Designing a minibinder against a bacterial DUF1064 domain-containing protein

The binder covers a mostly greasy face of the target, built from neighbouring strands and the loops beside them, with a few charged residues at its rim. The target is a DUF1064 domain-containing protein from bacteria, and the binder is a 64-residue minibinder.

Target sequence: MRIRKGKARARRVPGTMNKTEQAYNEVLQTRLEAGELLSVKFEPMKLRLADRTFYEPDFLVVLSNGEMEFHEVKGRPGQGPGGWMDDARVKIKVAAKEYWEYHFVGVSKLPRDGGWKVERF
Starting binder sequence: MKEYEFAGHYVFQTPDGTWYLSKKPPSEFKEDSKRIELNPDPAEEFIELFKEEKEKRKKEKENQ

A model of the two together, with the target as the first chain:
Amino acid sequence: MRIRKGKARARRVPGTMNKTEQAYNEVLQTRLEAGELLSVKFEPMKLRLADRTFYEPDFLVVLSNGEMEFHEVKGRPGQGPGGWMDDARVKIKVAAKEYWEYHFVGVSKLPRDGGWKVERF
Amino acid sequence: MKEYEFAGHYVFQTPDGTWYLSKKPPSEFKEDSKRIELNPDPAEEFIELFKEEKEKRKKEKENQ
């Protein structure tokens, strides 16, 4: 049987995926297995936006055609677009403008296993 | 200096040991704010991916 109710031990280790990121990673792994992606990397790098200001995408994916996309996993529905001044949303928009050679994607998990809301910047 | 290219992407290491991802070769890499500094594990994996894909394409041309 399971250990204590509530949480997996790995969730609390710095640099590990939270539950939402784990769920999205499963989506990406399926695309890897299907041959749509060549690579998926969690916490791959930092993009400098300004002095002492960095954007840290959750995932970098390499498509089978060689294109690269940065994917950002948004939290629960109550924390997304309702707060347009969300630090994460601002950073991805700035990053998408500065690093226009790459593709930037934000994803939010929909309720009741309804999939993912995908936003391209 | 170590440099790897695939599909118009370059992964290279500067003398201080830092790995970068760029759409420009190191010879054209300028000191600007658009630096993408790779974490060590992702850099190593990209290097292997780039090597494998280049070898695959090279062998395909040799069989043509």

On the target, Leu38, Met45, Leu47, Leu60, Val62 and Met68 supply most of the greasy surface, Tyr99 and Tyr102 add aromatic rings, and Lys41, Glu98 and Glu101 bring charge. The starting binder meets this face with its strands (Phe6, His9, Leu21), a loop (Lys23 and Lys34 to Asn39) and a helix (Pro42 to Phe50).

All structures here are modelled, and each change in affinity reflects how a structure prediction model rates that variant's interface; nothing is measured. Each design is compared with the current lead, the best binder so far.

1. The first design carries two mutations, L21M on the third strand and E37P in the loop before the helix. Together they are expected to enhance affinity strongly, and both are carried forward. Binder Leu21 packs on target Met45 and Met68; Met21 keeps Met68 and reaches Tyr102 instead of Met45. Residue 37 only grazes the target before and after. Several loop contacts are lost, so the contacts don't account for the size of the gain. Proline may help by stiffening the loop, but the two effects can't be separated.

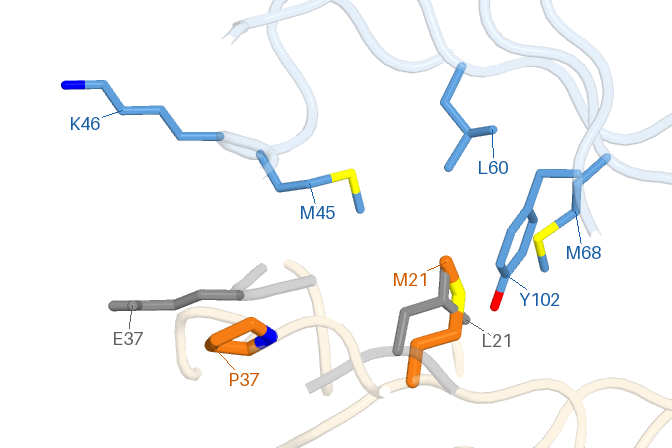
L21M and E37P, with the old side chains in gray, the new ones in orange and target residues, including Met45, Met68 and Tyr102, in blue. Dashes in these pictures mark polar contacts in a single prediction; a bond that most other predictions lack is treated as absent in the text.

2. The next design makes the mutation E45D, near the start of the binder's helix. It is expected to reduce affinity, and the current lead stays. Glu45 forms a salt bridge with target Lys41, and Asp45 still does. Binder Asn39 even gains contacts with target Glu43 and Pro44, while Phe46 loses Met68. The charge is unchanged, so the likely cost is aspartate's shorter reach.

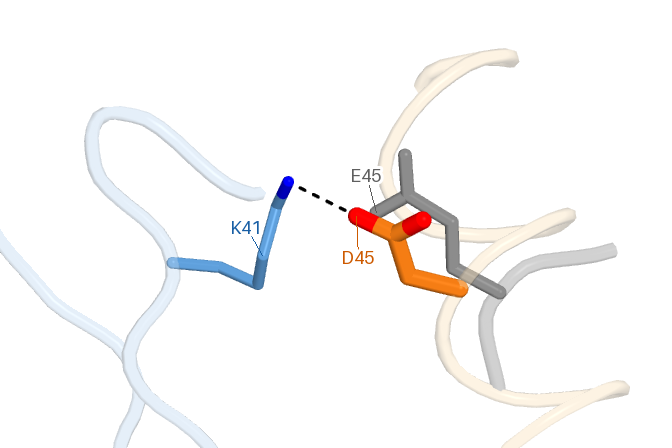
E45D beside target Lys41.

3. H9L is a mutation on the second strand, in the middle of the interface. It is expected to reduce affinity drastically, and it is dropped. In the current lead, the His9 side chain hydrogen-bonds to the backbone of target Gly66 and packs on Met68. With Leu9 the model finds no reliable way to dock the binder. Leucine can't form a hydrogen bond through its side chain, which probably matters here.

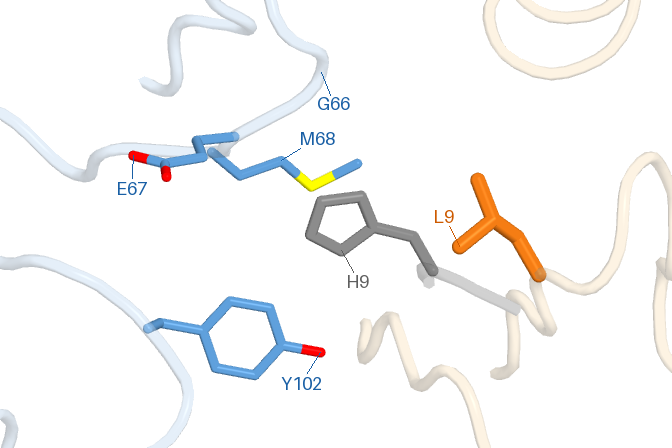
H9L laid onto the earlier design's pose, near target Gly66, Glu67, Met68 and Tyr102.

4. F50M sits further along the helix, facing target Met68. This mutation, too, is expected to cut affinity severely, so the current lead stands. Phe50 rests against Met68, whereas the Met50 variant yields no trustworthy pose. Methionine is greasy but has no aromatic ring, and the flat ring may be what this spot needs.

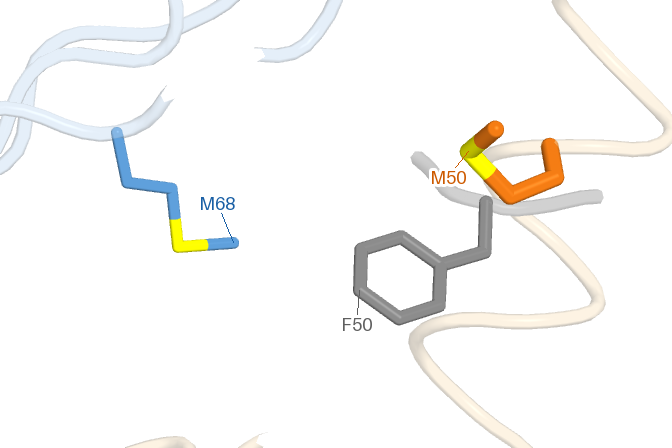
F50M laid onto the earlier design's pose, with target Met68.

5. P42L changes the first turn of the helix, close to target Lys41 and Pro44. The mutation is expected to enhance affinity, and it joins the current lead. Pro42 only brushes those two target residues; Leu42 packs against both, at the price of a contact between binder Phe46 and Lys41. Leucine's larger greasy side chain plausibly covers this edge better.

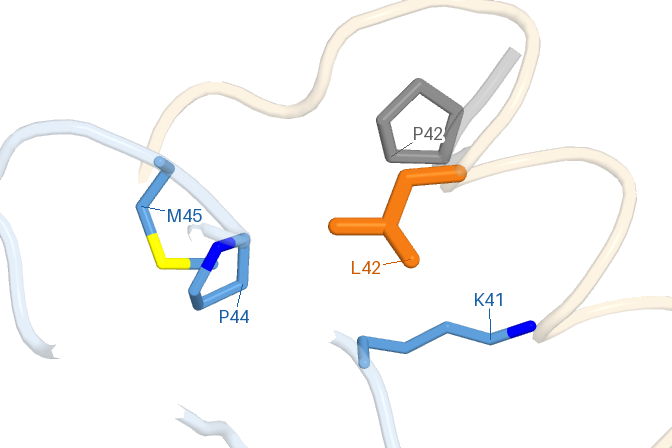
P42L near target Lys41, Pro44 and Met45.

6. F6Y lies on the first strand, against target Leu38. It is expected to reduce affinity and is not kept. Phe6 packs on Leu38, but Tyr6 gives up that contact and merely grazes Gly66. The added hydroxyl is polar, a probable handicap beside a leucine.

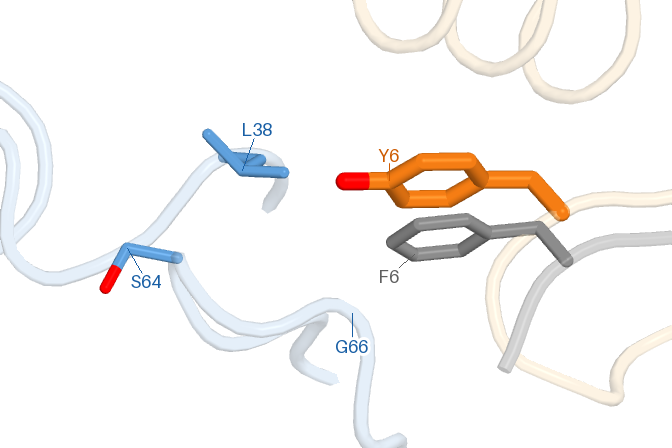
F6Y with target Leu38, Ser64 and Gly66.

7. K24R is a loop mutation near target Glu101. Predicted affinity is essentially unchanged, and the current lead keeps Lys24. That lysine hardly meets Glu101, while Arg24 forms a salt bridge with it. Both side chains are positively charged, so the new pairing may add little to an attraction already present.

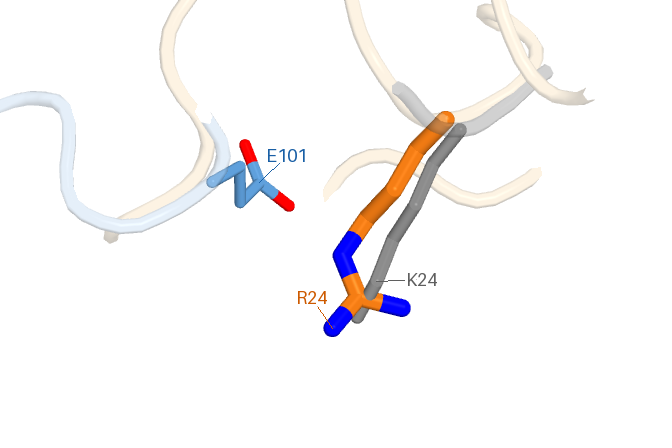
K24R beside target Glu101.

8. L42Y returns to the first turn of the helix. The mutation is expected to reduce affinity sharply, and Leu42 stays. Leu42 packs on target Lys41 and Pro44; Tyr42 holds on to Pro44, loses Lys41, and hydrogen-bonds to the backbone of the target's Phe42. The new bond evidently doesn't compensate, perhaps because the bulkier, more polar side chain suits this edge poorly.

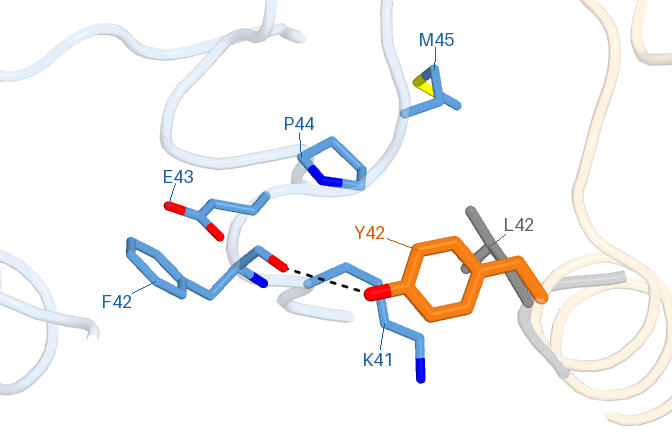
L42Y among target residues Lys41 to Met45.

9. This design pairs A7K, in the loop after the first strand, with E53R, far along the helix. The pair is expected to reduce affinity, and neither mutation is kept. Ala7 packs on target Gly66; Lys7 turns to Asn65, packing on it and hydrogen-bonding to its backbone. Residue 53 packs on target Leu38 either way. Binder Arg57 loses its hydrogen bond to the backbone of Ser64, a possible part of the cost, though the two mutations can't be told apart.

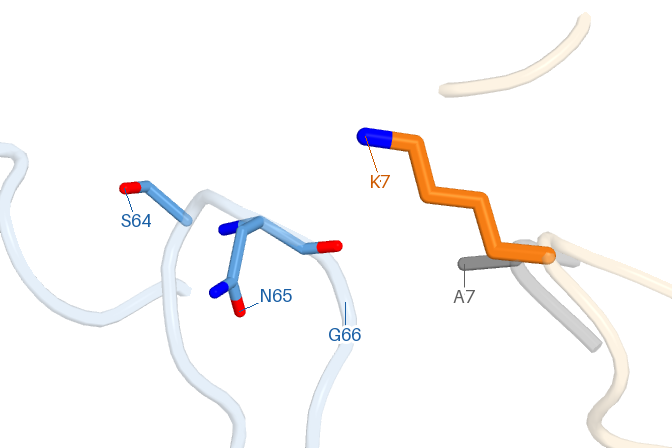
A7K near target Ser64, Asn65 and Gly66.

10. K30R is in a loop that points away from the target. Affinity is expected to stay about the same, and the current lead is retained. Neither Lys30 nor Arg30 makes a steady contact, and the charge is the same, so little reason for a change is apparent.

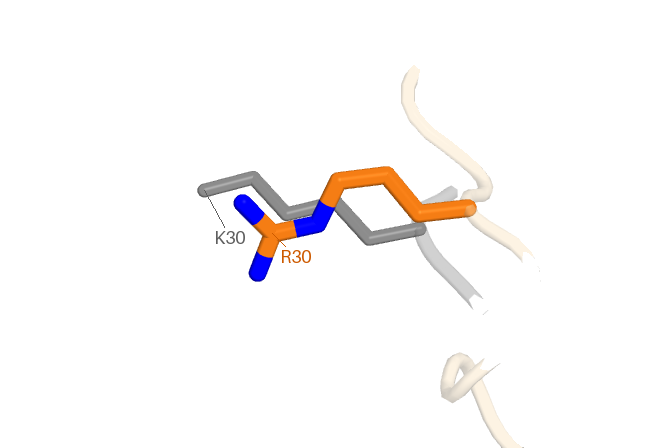
K30R, with no target residue close enough to be drawn.

11. Here K23F, in the loop after the third strand, is combined with F46A on the helix. Together they are expected to reduce affinity drastically, and both are dropped. Lys23 packs on target Glu101 and Tyr102, and Phe46 on Leu60 and Met68. With both changed, no dependable pose emerges. One mutation removes a positive charge near a glutamate and the other strips away a large greasy side chain; either could be to blame.

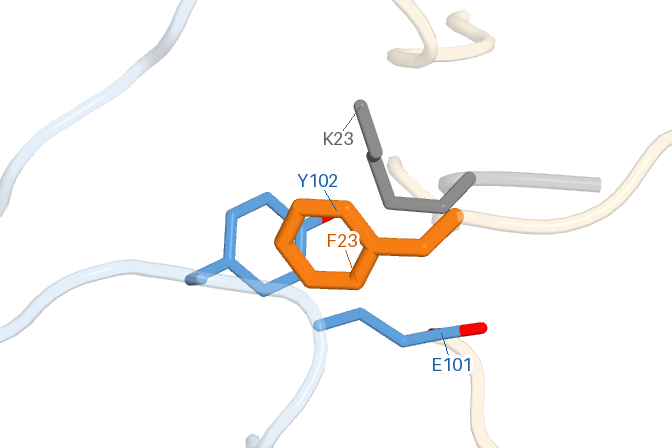
K23F laid onto the earlier design's pose, with target Glu101 and Tyr102.

12. L49F and F50Y are neighbouring mutations on the helix. As a pair they are expected to weaken affinity severely, and the current lead remains. Phe49 keeps Leu49's packing on target Leu38 and Val62, but Tyr50 only skims Met68, where Phe50 packs. Lys23 gains a salt bridge with target Glu67, without rescuing the design. A polar hydroxyl near Met68 may hurt, although the share of each mutation is unknown.

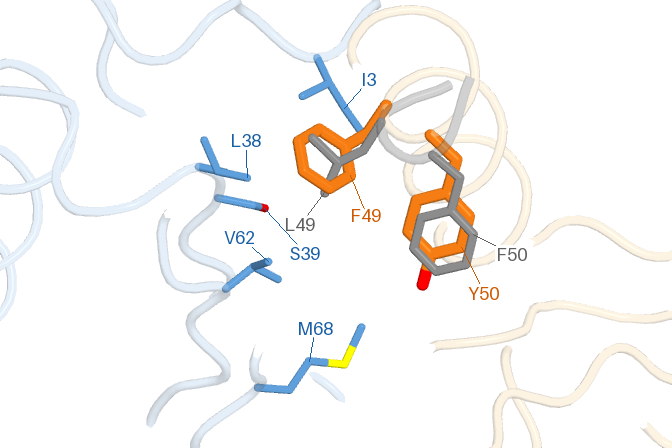
L49F and F50Y near target Ile3, Leu38, Ser39, Val62 and Met68.

13. F46I tests the helix position over target Leu60 and Met68. It is expected to reduce affinity, so Phe46 stays. Phe46 packs on both residues, and Ile46 scarcely reaches either. Isoleucine is also greasy, so size and shape, rather than polarity, are the likelier problem.

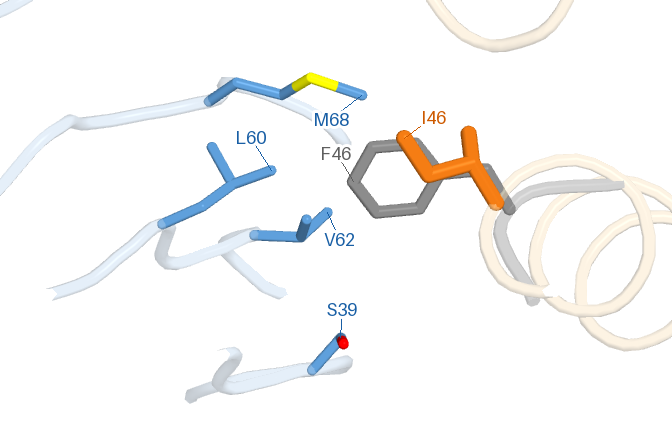
F46I with target Ser39, Leu60, Val62 and Met68.

14. H9N comes back to the second strand. This mutation is expected to enhance affinity, and it is carried forward. Asn9 preserves both of His9's contacts, the hydrogen bond to the backbone of target Gly66 and the packing on Met68. Elsewhere, Met21 gains Met45, while Ala7, Phe46 and Leu49 each lose a contact. Asparagine is smaller yet still polar, which may suit the site, but the contacts don't clearly explain the gain.

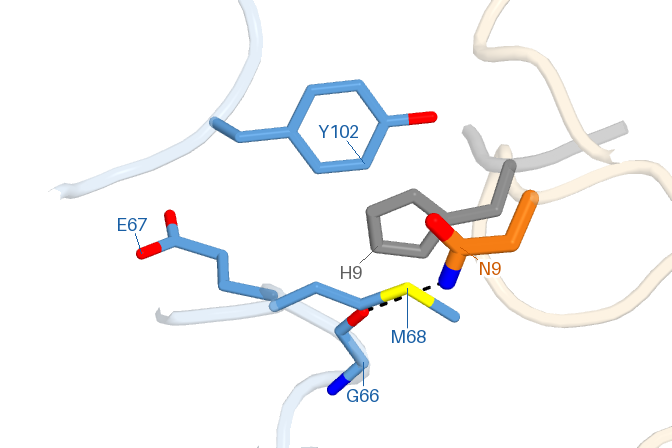
H9N near target Gly66, Glu67, Met68 and Tyr102.

15. I36F is a loop mutation in a pocket lined by target Met45, Leu47, Tyr99 and Tyr102. It is expected to reduce affinity, and Ile36 is retained. Phe36 keeps all four contacts and adds Phe70, yet binder Met21 loses both Met45 and Tyr102. The larger ring probably crowds its neighbour.

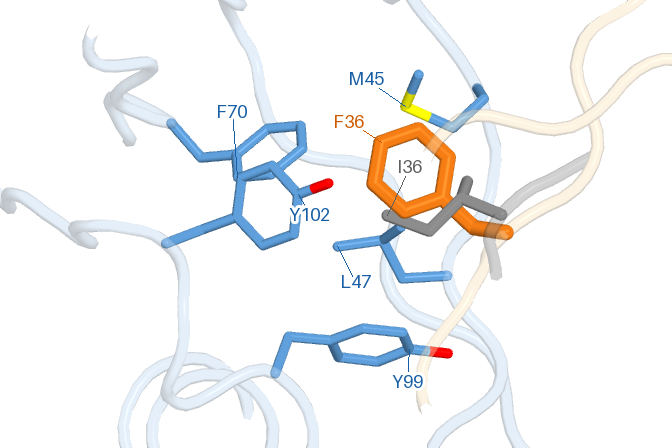
I36F with target Met45, Leu47, Phe70, Tyr99 and Tyr102.

16. I36N places a polar side chain in the same pocket. The mutation is expected to reduce affinity greatly, and it goes no further. Asn36 hydrogen-bonds to target Tyr99 and packs on it, but gives up Met45, Leu47 and Tyr102. A single polar contact seems a poor exchange for so much greasy packing.

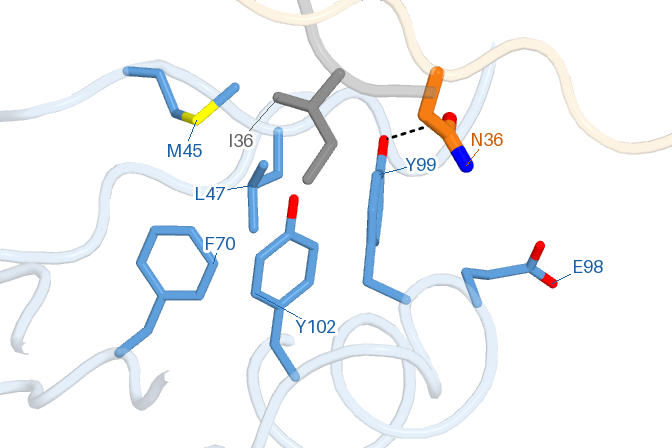
I36N among target Met45, Leu47, Phe70, Glu98, Tyr99 and Tyr102.

17. L38N is two residues along the same loop. It is expected to reduce affinity drastically, and the current lead holds. The binder's Leu38 only grazes target Met45, and Asn38 has no steady contact, but the whole pose shifts. Phe6 loses the target's own Leu38, and Met21 loses Met45. Direct contacts at this position are too few to explain the damage; perhaps the greasy side chain helps hold the loop in place.

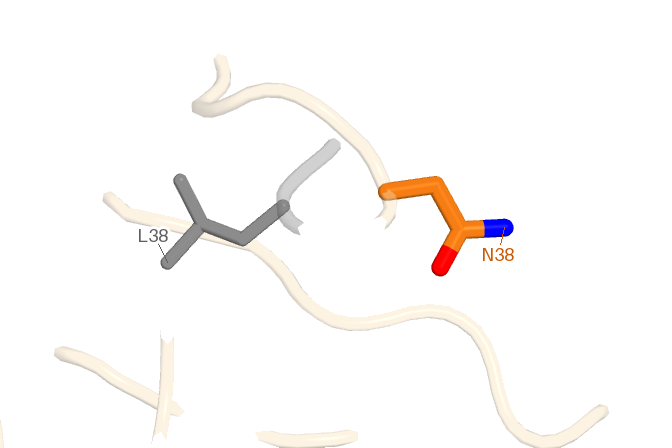
L38N, with the old binder laid onto the new pose and no target residue close enough to be drawn.

18. F46L revisits the helix position over target Leu60 and Val62. Predicted affinity is practically level with the current lead, which keeps Phe46. Leu46 loses its packing on both residues and only touches Met68 lightly. In return, binder Leu49 gains Val62 and Phe50 gains Met68, which may offset the loss.

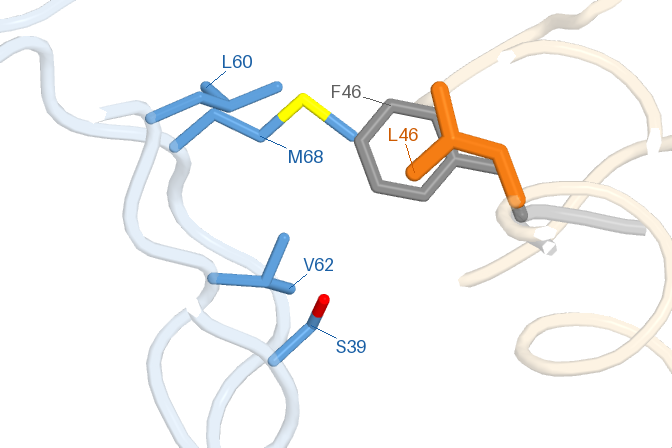
F46L with target Ser39, Leu60, Val62 and Met68.

The best design overall is therefore the starting binder with L21M, E37P, P42L and H9N, and its affinity is expected to be far higher than the starting binder's.

Final binder sequence: MKEYEFAGNYVFQTPDGTWYMSKKPPSEFKEDSKRIPLNPDLAEEFIELFKEEKEKRKKEKENQ

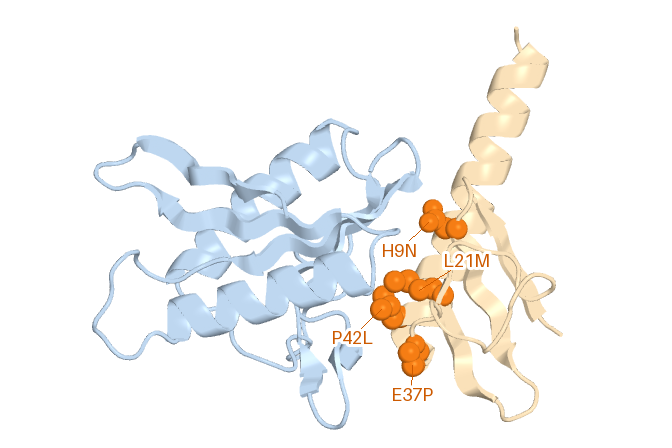
The whole final complex, with the target in pale blue, the binder in pale orange and the side chains that differ from the start as orange spheres.

What the predictions favor on this target is a greasy core with a few well-placed polar contacts. At position 36, a mid-sized greasy side chain is preferred in the pocket of Met45, Leu47, Tyr99 and Tyr102; phenylalanine is worse and asparagine much worse. Phenylalanine is favored at position 6 against target Leu38, and at position 50 against Met68, though tyrosine at 50 was tried only alongside L49F. Position 46 accepts phenylalanine or leucine, but not isoleucine as readily. Position 42 favors leucine over proline, and either over tyrosine as far as the trials show. Position 38 wants a greasy side chain even though it hardly touches the target.

Position 9 needs a side chain that can hydrogen-bond to the backbone of Gly66: asparagine is preferred to histidine, and leucine fails. At position 45, glutamate pairs with Lys41 better than the shorter aspartate. Methionine at 21 and proline at 37 are favored as a pair, with their separate merits unknown. Lys23, beside Glu101, is probably best left alone, though it was changed only together with Phe46. Above all, the predictions advise against putting polar side chains into the greasy core, and against expecting an extra salt bridge or hydrogen bond at the rim to make up for lost packing.